The target is arsenate reductase from Corynebacterium.

Target sequence: MTSVLFLCNTNRGKSQMAAALAKKHAPDWEIHSAGVQTTEQHREQGVNAEAQASLAKIGADMSGTPTLIDESLASSVDHVIVVGDAHYAGNCERWEIEDPSLRGMEGEERMDALRDDIDARVRAFLDAHA

Starting minibinder: QLDERVAREIREKFREVREMLKYLKGNMSWIPIGVISGILEHIKKILSQIQDELDEDDPDSEEFEDARQEWREQVREYLEVKAAFKKEKAAR

This is the structural model for those sequences.
């Protein structure tokens, strides 16, 4: 069973999005996500509601809890993927994600475009390791 | 509540973007095209870093709402300068 850890800074947004999309497309894989800088406040705030709503539109369930990275888990999974600019010194693949607002997109449209970029990367990654 | 260290870093990034945009606006007609392009790319990277900070740290604080408004203004200005650069490049 292939295992993947998606990382971002707080695990409120991009890594949760990637994980939910990966679970949707590859339910037989062991999928995790975490943040390199997640605090108790991030845990209390929960996942980004706009991102969660955007993923729900395409049938992806983003209902996780922001979680600080566990280095033991990170060293044991088959793949570690950093989604965005988070700092992580270990062996990993990095996905540079440009925020659609830098192209003039706002609100729901912005979040849906961000979701679609991440979804395309998740699907490409899954296909390459199927 | 906004973390003071994060707030200071964001304010410094806003200042840096503001200075670069002002410089481009005042000097675009004579700066080499490659230099303008490099500055715009640097601005884009800083604005992306600010957006990540604003999305991730404290969405409910008034100070973050003020920062989000400033970020939107700087993105708008960045896009205007980028459009002006496209015209300048075509004219040269």

All structures and effects described here are computed predictions, not measurements, and real binding may differ.

The first trial is D52N, in the binder's second helix, where Asp52 forms a salt bridge with the target's Lys14. Predicted affinity is about the same. Asn52 hydrogen bonds to target Lys14 and Asp85, and binder residues 56 and 58 pick up hydrogen bonds of their own. These may compensate for the lost charge pair. A mutation is carried forward only if it improves the prediction, so Asp52 stays.

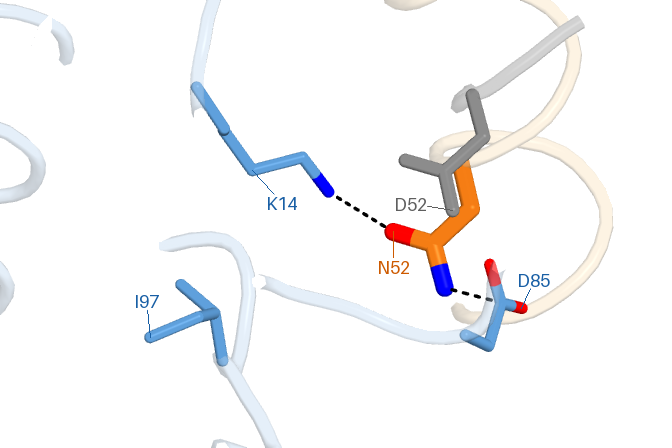
D52N near target Lys14, Asp85 and Ile97, with the old side chain gray, the new one orange and target residues blue. Here and below, any dashes link polar atoms that lie close in one sampled model; some don't hold up in repeat predictions, and the text doesn't count them.

D57E lengthens an acidic side chain near the end of the same helix, where Asp57 only grazes target Gln41 and Gln45. Computed binding goes down. The binder can no longer be placed reliably on the target, so there are no contacts to explain why an extra methylene group matters.

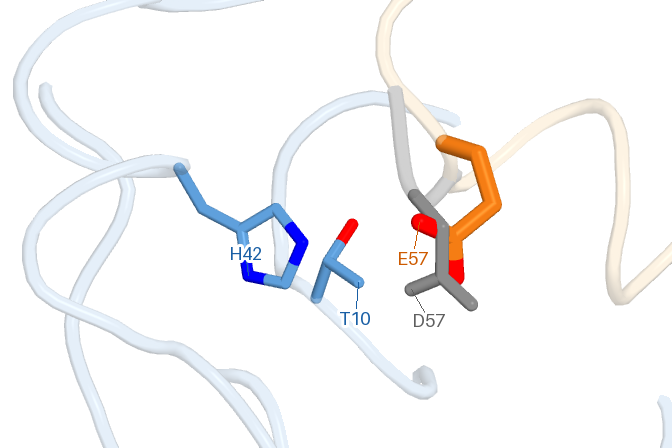
D57E with target Thr10 and His42.

Earlier in the second helix, the binder's Lys44 makes a salt bridge to target Glu98 and lies against Leu102. Replacing it with tyrosine, K44Y, is expected to reduce affinity. No dependable bound structure emerges. Tyrosine has no positive charge to offer the glutamate, which is a plausible cause.

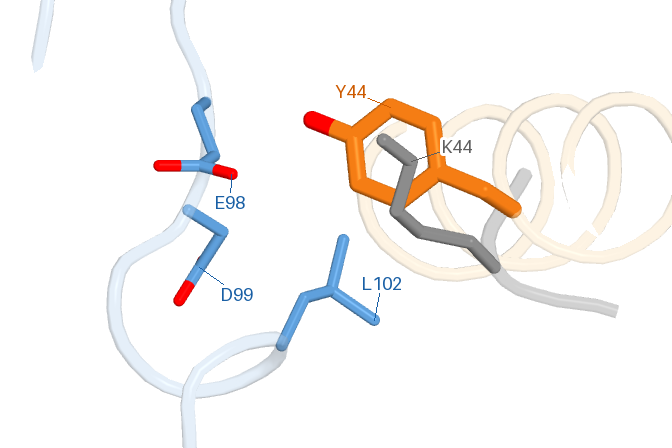
K44Y with target Glu98, Asp99 and Leu102.

D58V puts a hydrophobic residue in the binder loop after the second helix, where Asp58 brushes target Gln45. Predicted binding is essentially unchanged. Valine touches Gln45 just as lightly, suggesting that the aspartate contributes little.

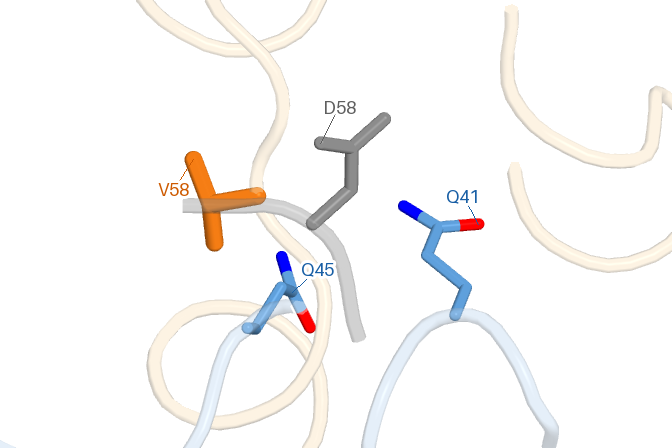
D58V beside target Gln41 and Gln45.

Ser48, in the binder's second helix, hardly reaches target Asp85 and Leu102. With S48Q, predicted affinity is higher. Gln48 rests against target Glu98 and hydrogen bonds to the backbone of Asp99. The longer side chain probably spans a gap that serine cannot, bringing its amide to the main chain of a target loop. This becomes the best design so far, and the next trial builds on it.

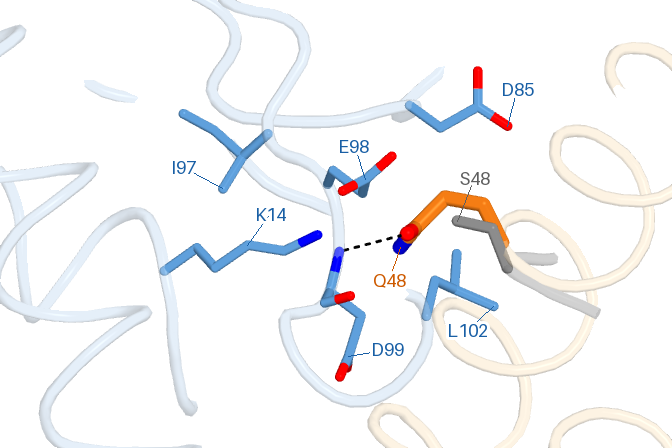
S48Q among target Lys14, Asp85, Ile97, Glu98, Asp99 and Leu102.

L79V shortens a side chain in the binder's third helix, where Leu79 skims target Ser101, Leu102, Arg103 and Gly104. Predicted binding is weaker. Val79 keeps only a faint contact with Leu102, although the binder's Trp71 now meets target Asp99. Leucine's light contacts may together provide a useful fit.

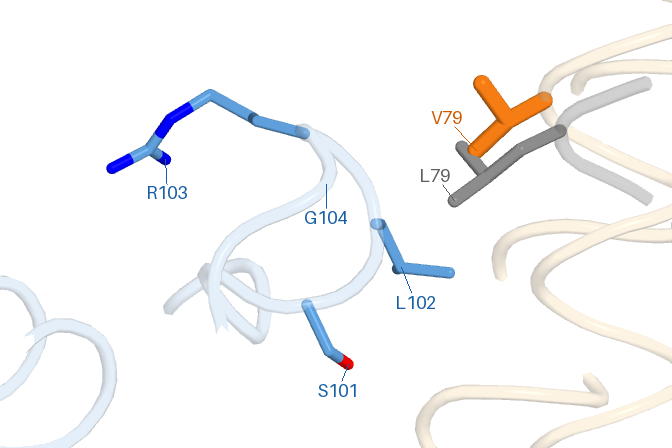
L79V facing target Ser101, Leu102, Arg103 and Gly104.

The next trial is E56D, in the second helix. The binder's Glu56 lies against target Asn9 and Thr10, hydrogen bonds to Thr10 and its backbone, and uses its own backbone to bond to His42. Computed binding holds steady. Asp56 still touches and hydrogen bonds to Thr10, and its backbone now bonds to target Arg12. Elsewhere, target Asp99 loses a hydrogen bond to binder Gln51 and comes close to binder Asp52. Either acid seems able to serve Thr10, and Glu56 is retained.

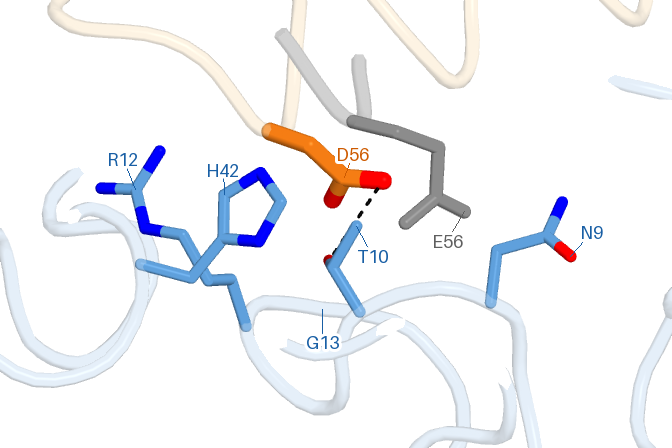
E56D with target Asn9, Thr10, Arg12 and His42.

V75A trims a third-helix valine that sits against the target's Leu102. The mutation is expected to reduce affinity. Ala75 scarcely reaches the leucine, and the lost hydrophobic contact is the likely cost. Gains elsewhere, including a salt bridge from binder Lys45 to target Glu96 and contact between binder Trp71 and target Leu102, do not make up for it.

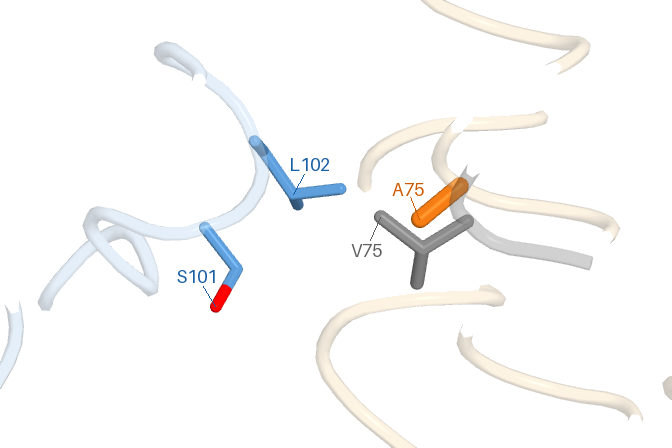
V75A opposite target Ser101 and Leu102.

In the second helix, the binder's Gln51 both touches and hydrogen bonds to target Asp99. Q51I exchanges it for a branched hydrocarbon, and computed binding goes up. Ile51 stays against Asp99 without the hydrogen bond, while binder Gln48 gains one to the backbone of target Ile97. An exposed hydrogen bond is often worth little because water competes for it, and the less flexible isoleucine may seat the helix better. The best design so far is now S48Q/Q51I.

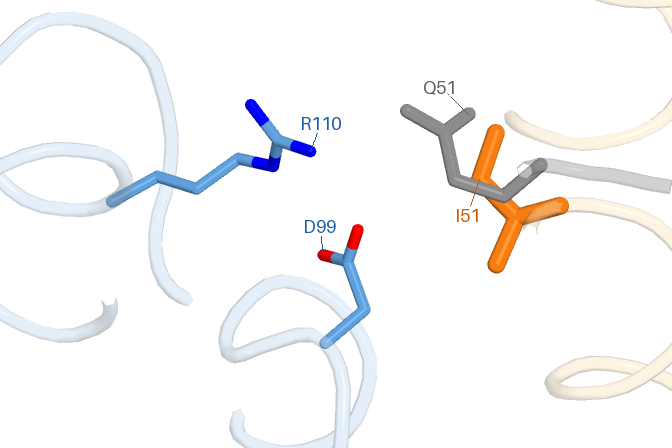
Q51I with target Asp99 and Arg110.

L79Y tests a larger residue in place of the binder's Leu79, which here lightly touches target Ser101, Leu102 and Gly104. Predicted affinity is much lower, and the binder's placement becomes uncertain. The rigid ring may not fit. Taken with the valine result, this suggests a space suited to leucine's size and shape.

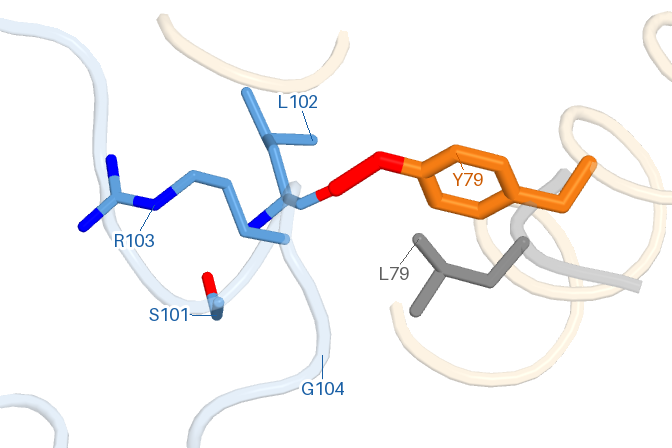
L79Y facing target Ser101, Leu102, Arg103 and Gly104.

D57G removes the side chain of the binder's Asp57, which has no consistent target contact in the best design so far. Predicted binding is weaker. The Gly57 backbone hydrogen bonds to target Arg12, but the binder shifts: its Gln48 loses the bond to target Ile97, and its Asp52 no longer rests on target Asp85. Glycine may loosen the end of the helix. Since glutamate also fares worse here, aspartate may have a particular role in the local shape.

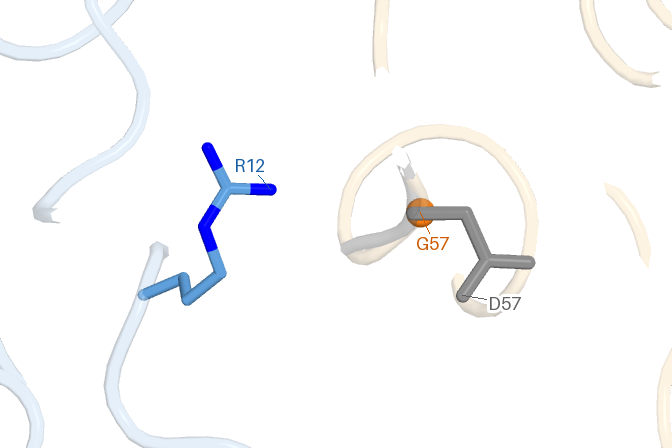
D57G near target Arg12, with the old binder superimposed on the new pose.

Gln49, also in the binder's second helix, has no regular partner on the target. Q49R leaves predicted affinity about where it was. Arg49 does form a salt bridge with target Asp85, but the attraction may only just repay the cost of shedding water and ordering a long side chain. The mutation is not kept.

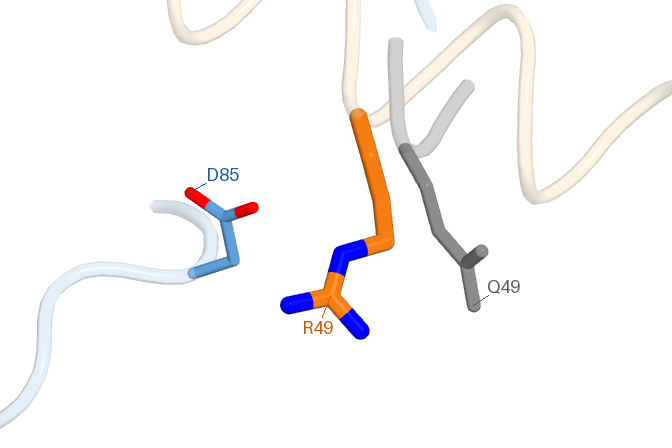
Q49R beside target Asp85.

Q48F places an aromatic ring where the binder's Gln48 hydrogen bonds to the backbone of target Ile97 and Asp99 and lies against Glu98 and Leu102. Computed binding goes down sharply, with no trustworthy arrangement of the complex. Phenylalanine cannot make those hydrogen bonds, and its bulk probably crowds the polar backbone that glutamine complements.

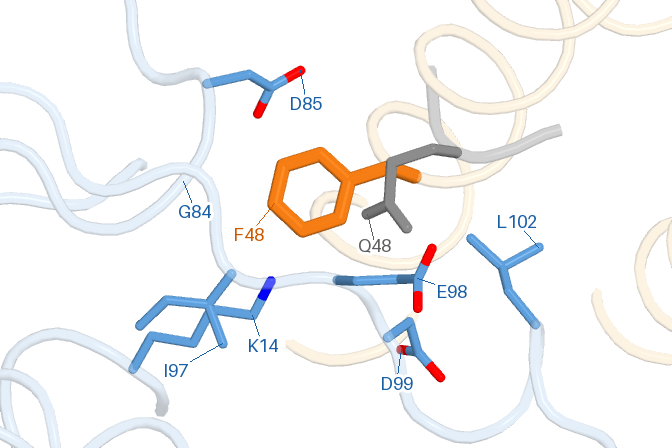
Q48F among target Lys14, Asp85, Ile97, Glu98, Asp99 and Leu102.

In the third helix, the binder's Trp71 leans on target Ser101. With W71Y, predicted affinity is much higher. Tyr71 keeps that contact and adds a hydrogen bond to the serine. The binder also shifts, bringing its Gln48 against target Asp99 and its Ile51 against target Arg110. Gln48 gives up its bond to target Ile97, and binder Asp52 stops resting on target Asp85 and lies near the similarly charged Asp99. The smaller ring and its hydroxyl likely suit the small polar serine and allow a better overall fit. S48Q/Q51I/W71Y becomes the best design so far.

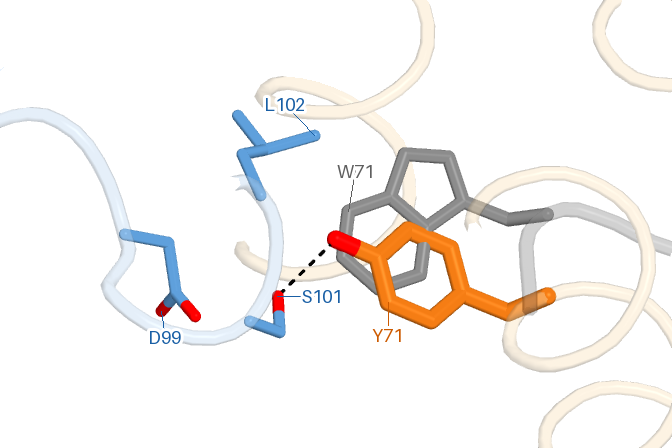
W71Y with target Asp99, Ser101 and Leu102.

L79V is tried again in this new setting, where the binder's Leu79 grazes target Leu102, Arg103 and Gly104. Once more, predicted binding is weaker. Val79 has no lasting contact with the target, which supports the idea that valine is too short in either pose.

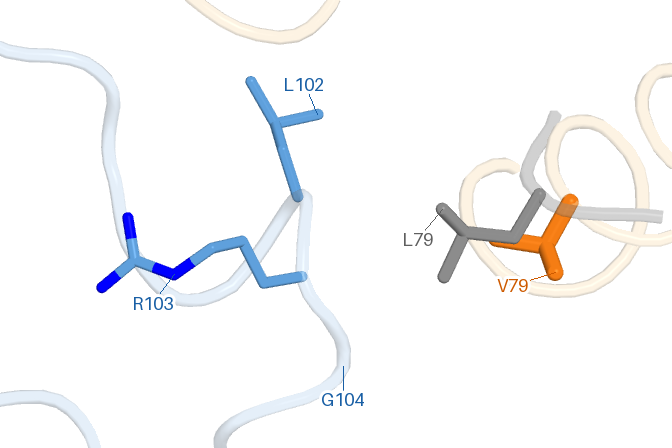
L79V facing target Leu102, Arg103 and Gly104.

K44E reverses the charge of the binder lysine that pairs with target Glu98. This is expected to reduce affinity. Glu44 sits close to Glu98, putting like charges where the salt bridge was. Together with the tyrosine result, this points to a need for positive charge at position 44.

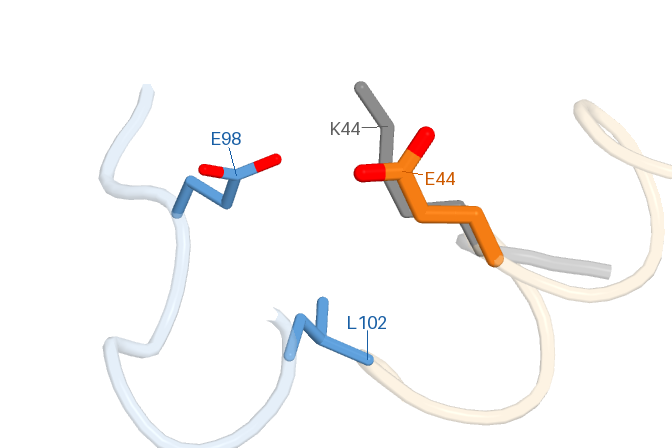
K44E with target Glu98 and Leu102.

R15A alters the binder's first helix, at an arginine with no stable target contact. Computed binding stays level. Ala15 does not engage the target either, so the position probably lies outside the interface. A hydrogen bond from binder Asp57 to target His42 disappears without evident cost, and Arg15 is retained.

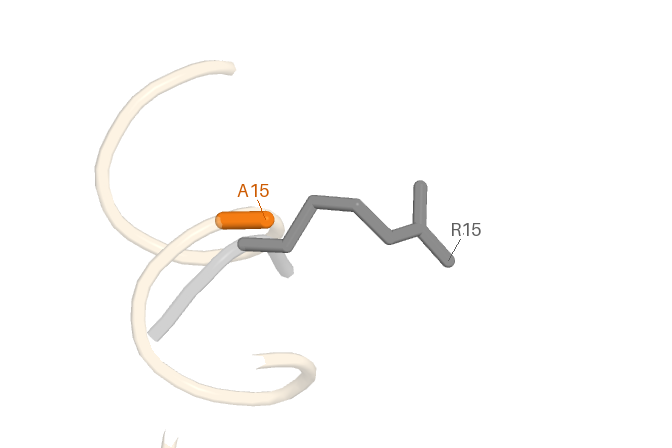
R15A, with no target residue near enough to be drawn.

K44R offers target Glu98 an arginine in place of its salt bridge partner, the binder's Lys44. Predicted affinity is much the same. Arg44 preserves the bridge, and the backbone of binder Asp57 gains a hydrogen bond to target Arg12. The charge appears to matter more than the group that carries it. Lysine stays.

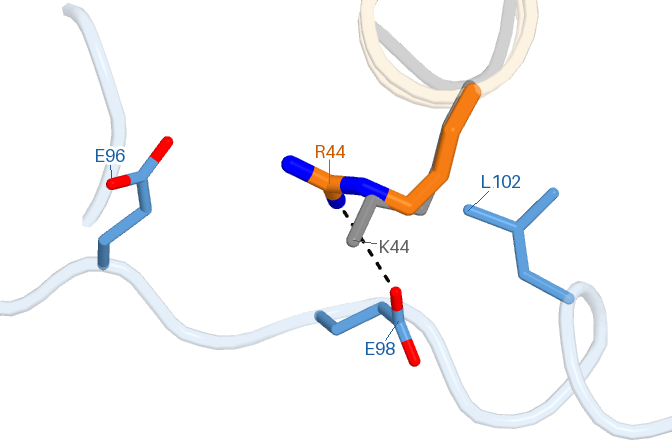
K44R with target Glu96, Glu98 and Leu102.

D58E lengthens the binder's loop aspartate, which makes only glancing contact with target Arg12 and Gln45. Predicted binding is neither clearly stronger nor weaker. Glu58 reaches Arg12, lying against it and forming a salt bridge. As at position 49, a charge pair that is probably exposed to water seems to add little, and the mutation is not adopted.

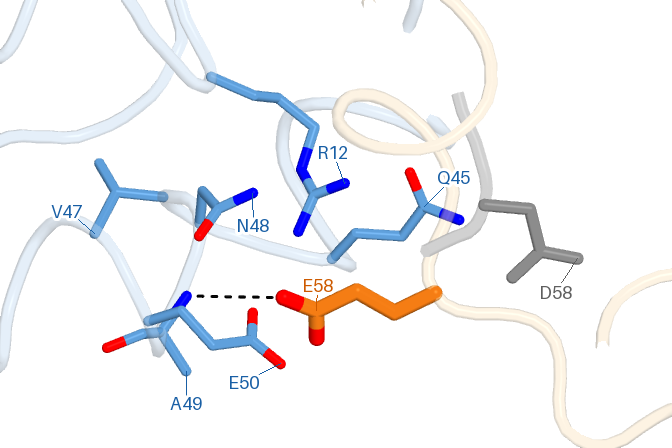
D58E near target Arg12, Gln45 and Asn48.

The best design overall is S48Q/Q51I/W71Y. Its predicted binding is much stronger than that of the starting design, and its interface is modelled with confidence.

Final sequence: QLDERVAREIREKFREVREMLKYLKGNMSWIPIGVISGILEHIKKILQQIIDELDEDDPDSEEFEDARQEYREQVREYLEVKAAFKKEKAAR

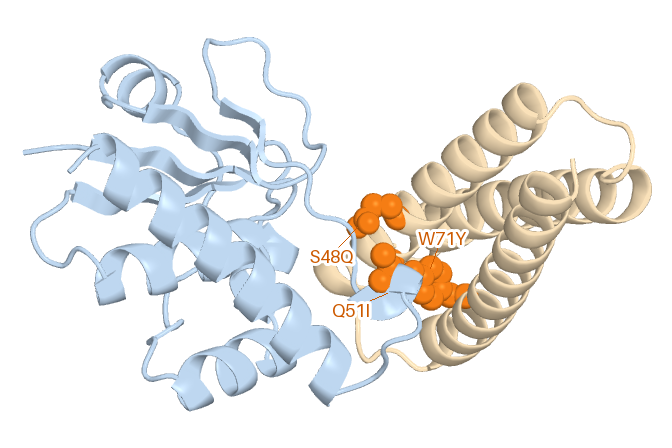
The whole final complex, with the target pale blue, the binder pale orange and the side chains that differ from the start as orange spheres.

The predictions favor a binder whose second and third helices fit closely against the target stretch from Glu98 to Gly104. On the second helix, position 44 needs a positive charge, lysine or arginine, to face target Glu98. Position 48 does best with glutamine, whose amide reaches the backbone of target Asp99, and position 51 prefers isoleucine to glutamine against target Asp99 and Arg110. On the third helix, tyrosine at 71 gives the largest predicted gain, offering target Ser101 both a ring and a hydrogen bond. Valine at 75 and leucine at 79 appear to supply hydrophobic side chains of suitable size near target Leu102, which binder Leu47 also covers.

The rest of the modelled interface is polar. Binder Asp52 and Asp55 pair with target Lys14 and Arg110 respectively, binder Glu56 engages target Thr10, and binder Asp57 hydrogen bonds to target His42 and Gln45. Asparagine is tolerated at 52 and aspartate at 56, while Leu47 and Asp55 are untested. New salt bridges from positions 49 and 58 bring no predicted benefit. The changes to avoid, according to the predictions, are phenylalanine at 48 and tyrosine at 79 above all, followed by smaller side chains at 75 or 79, loss of the positive charge at 44, and glutamate or glycine at 57.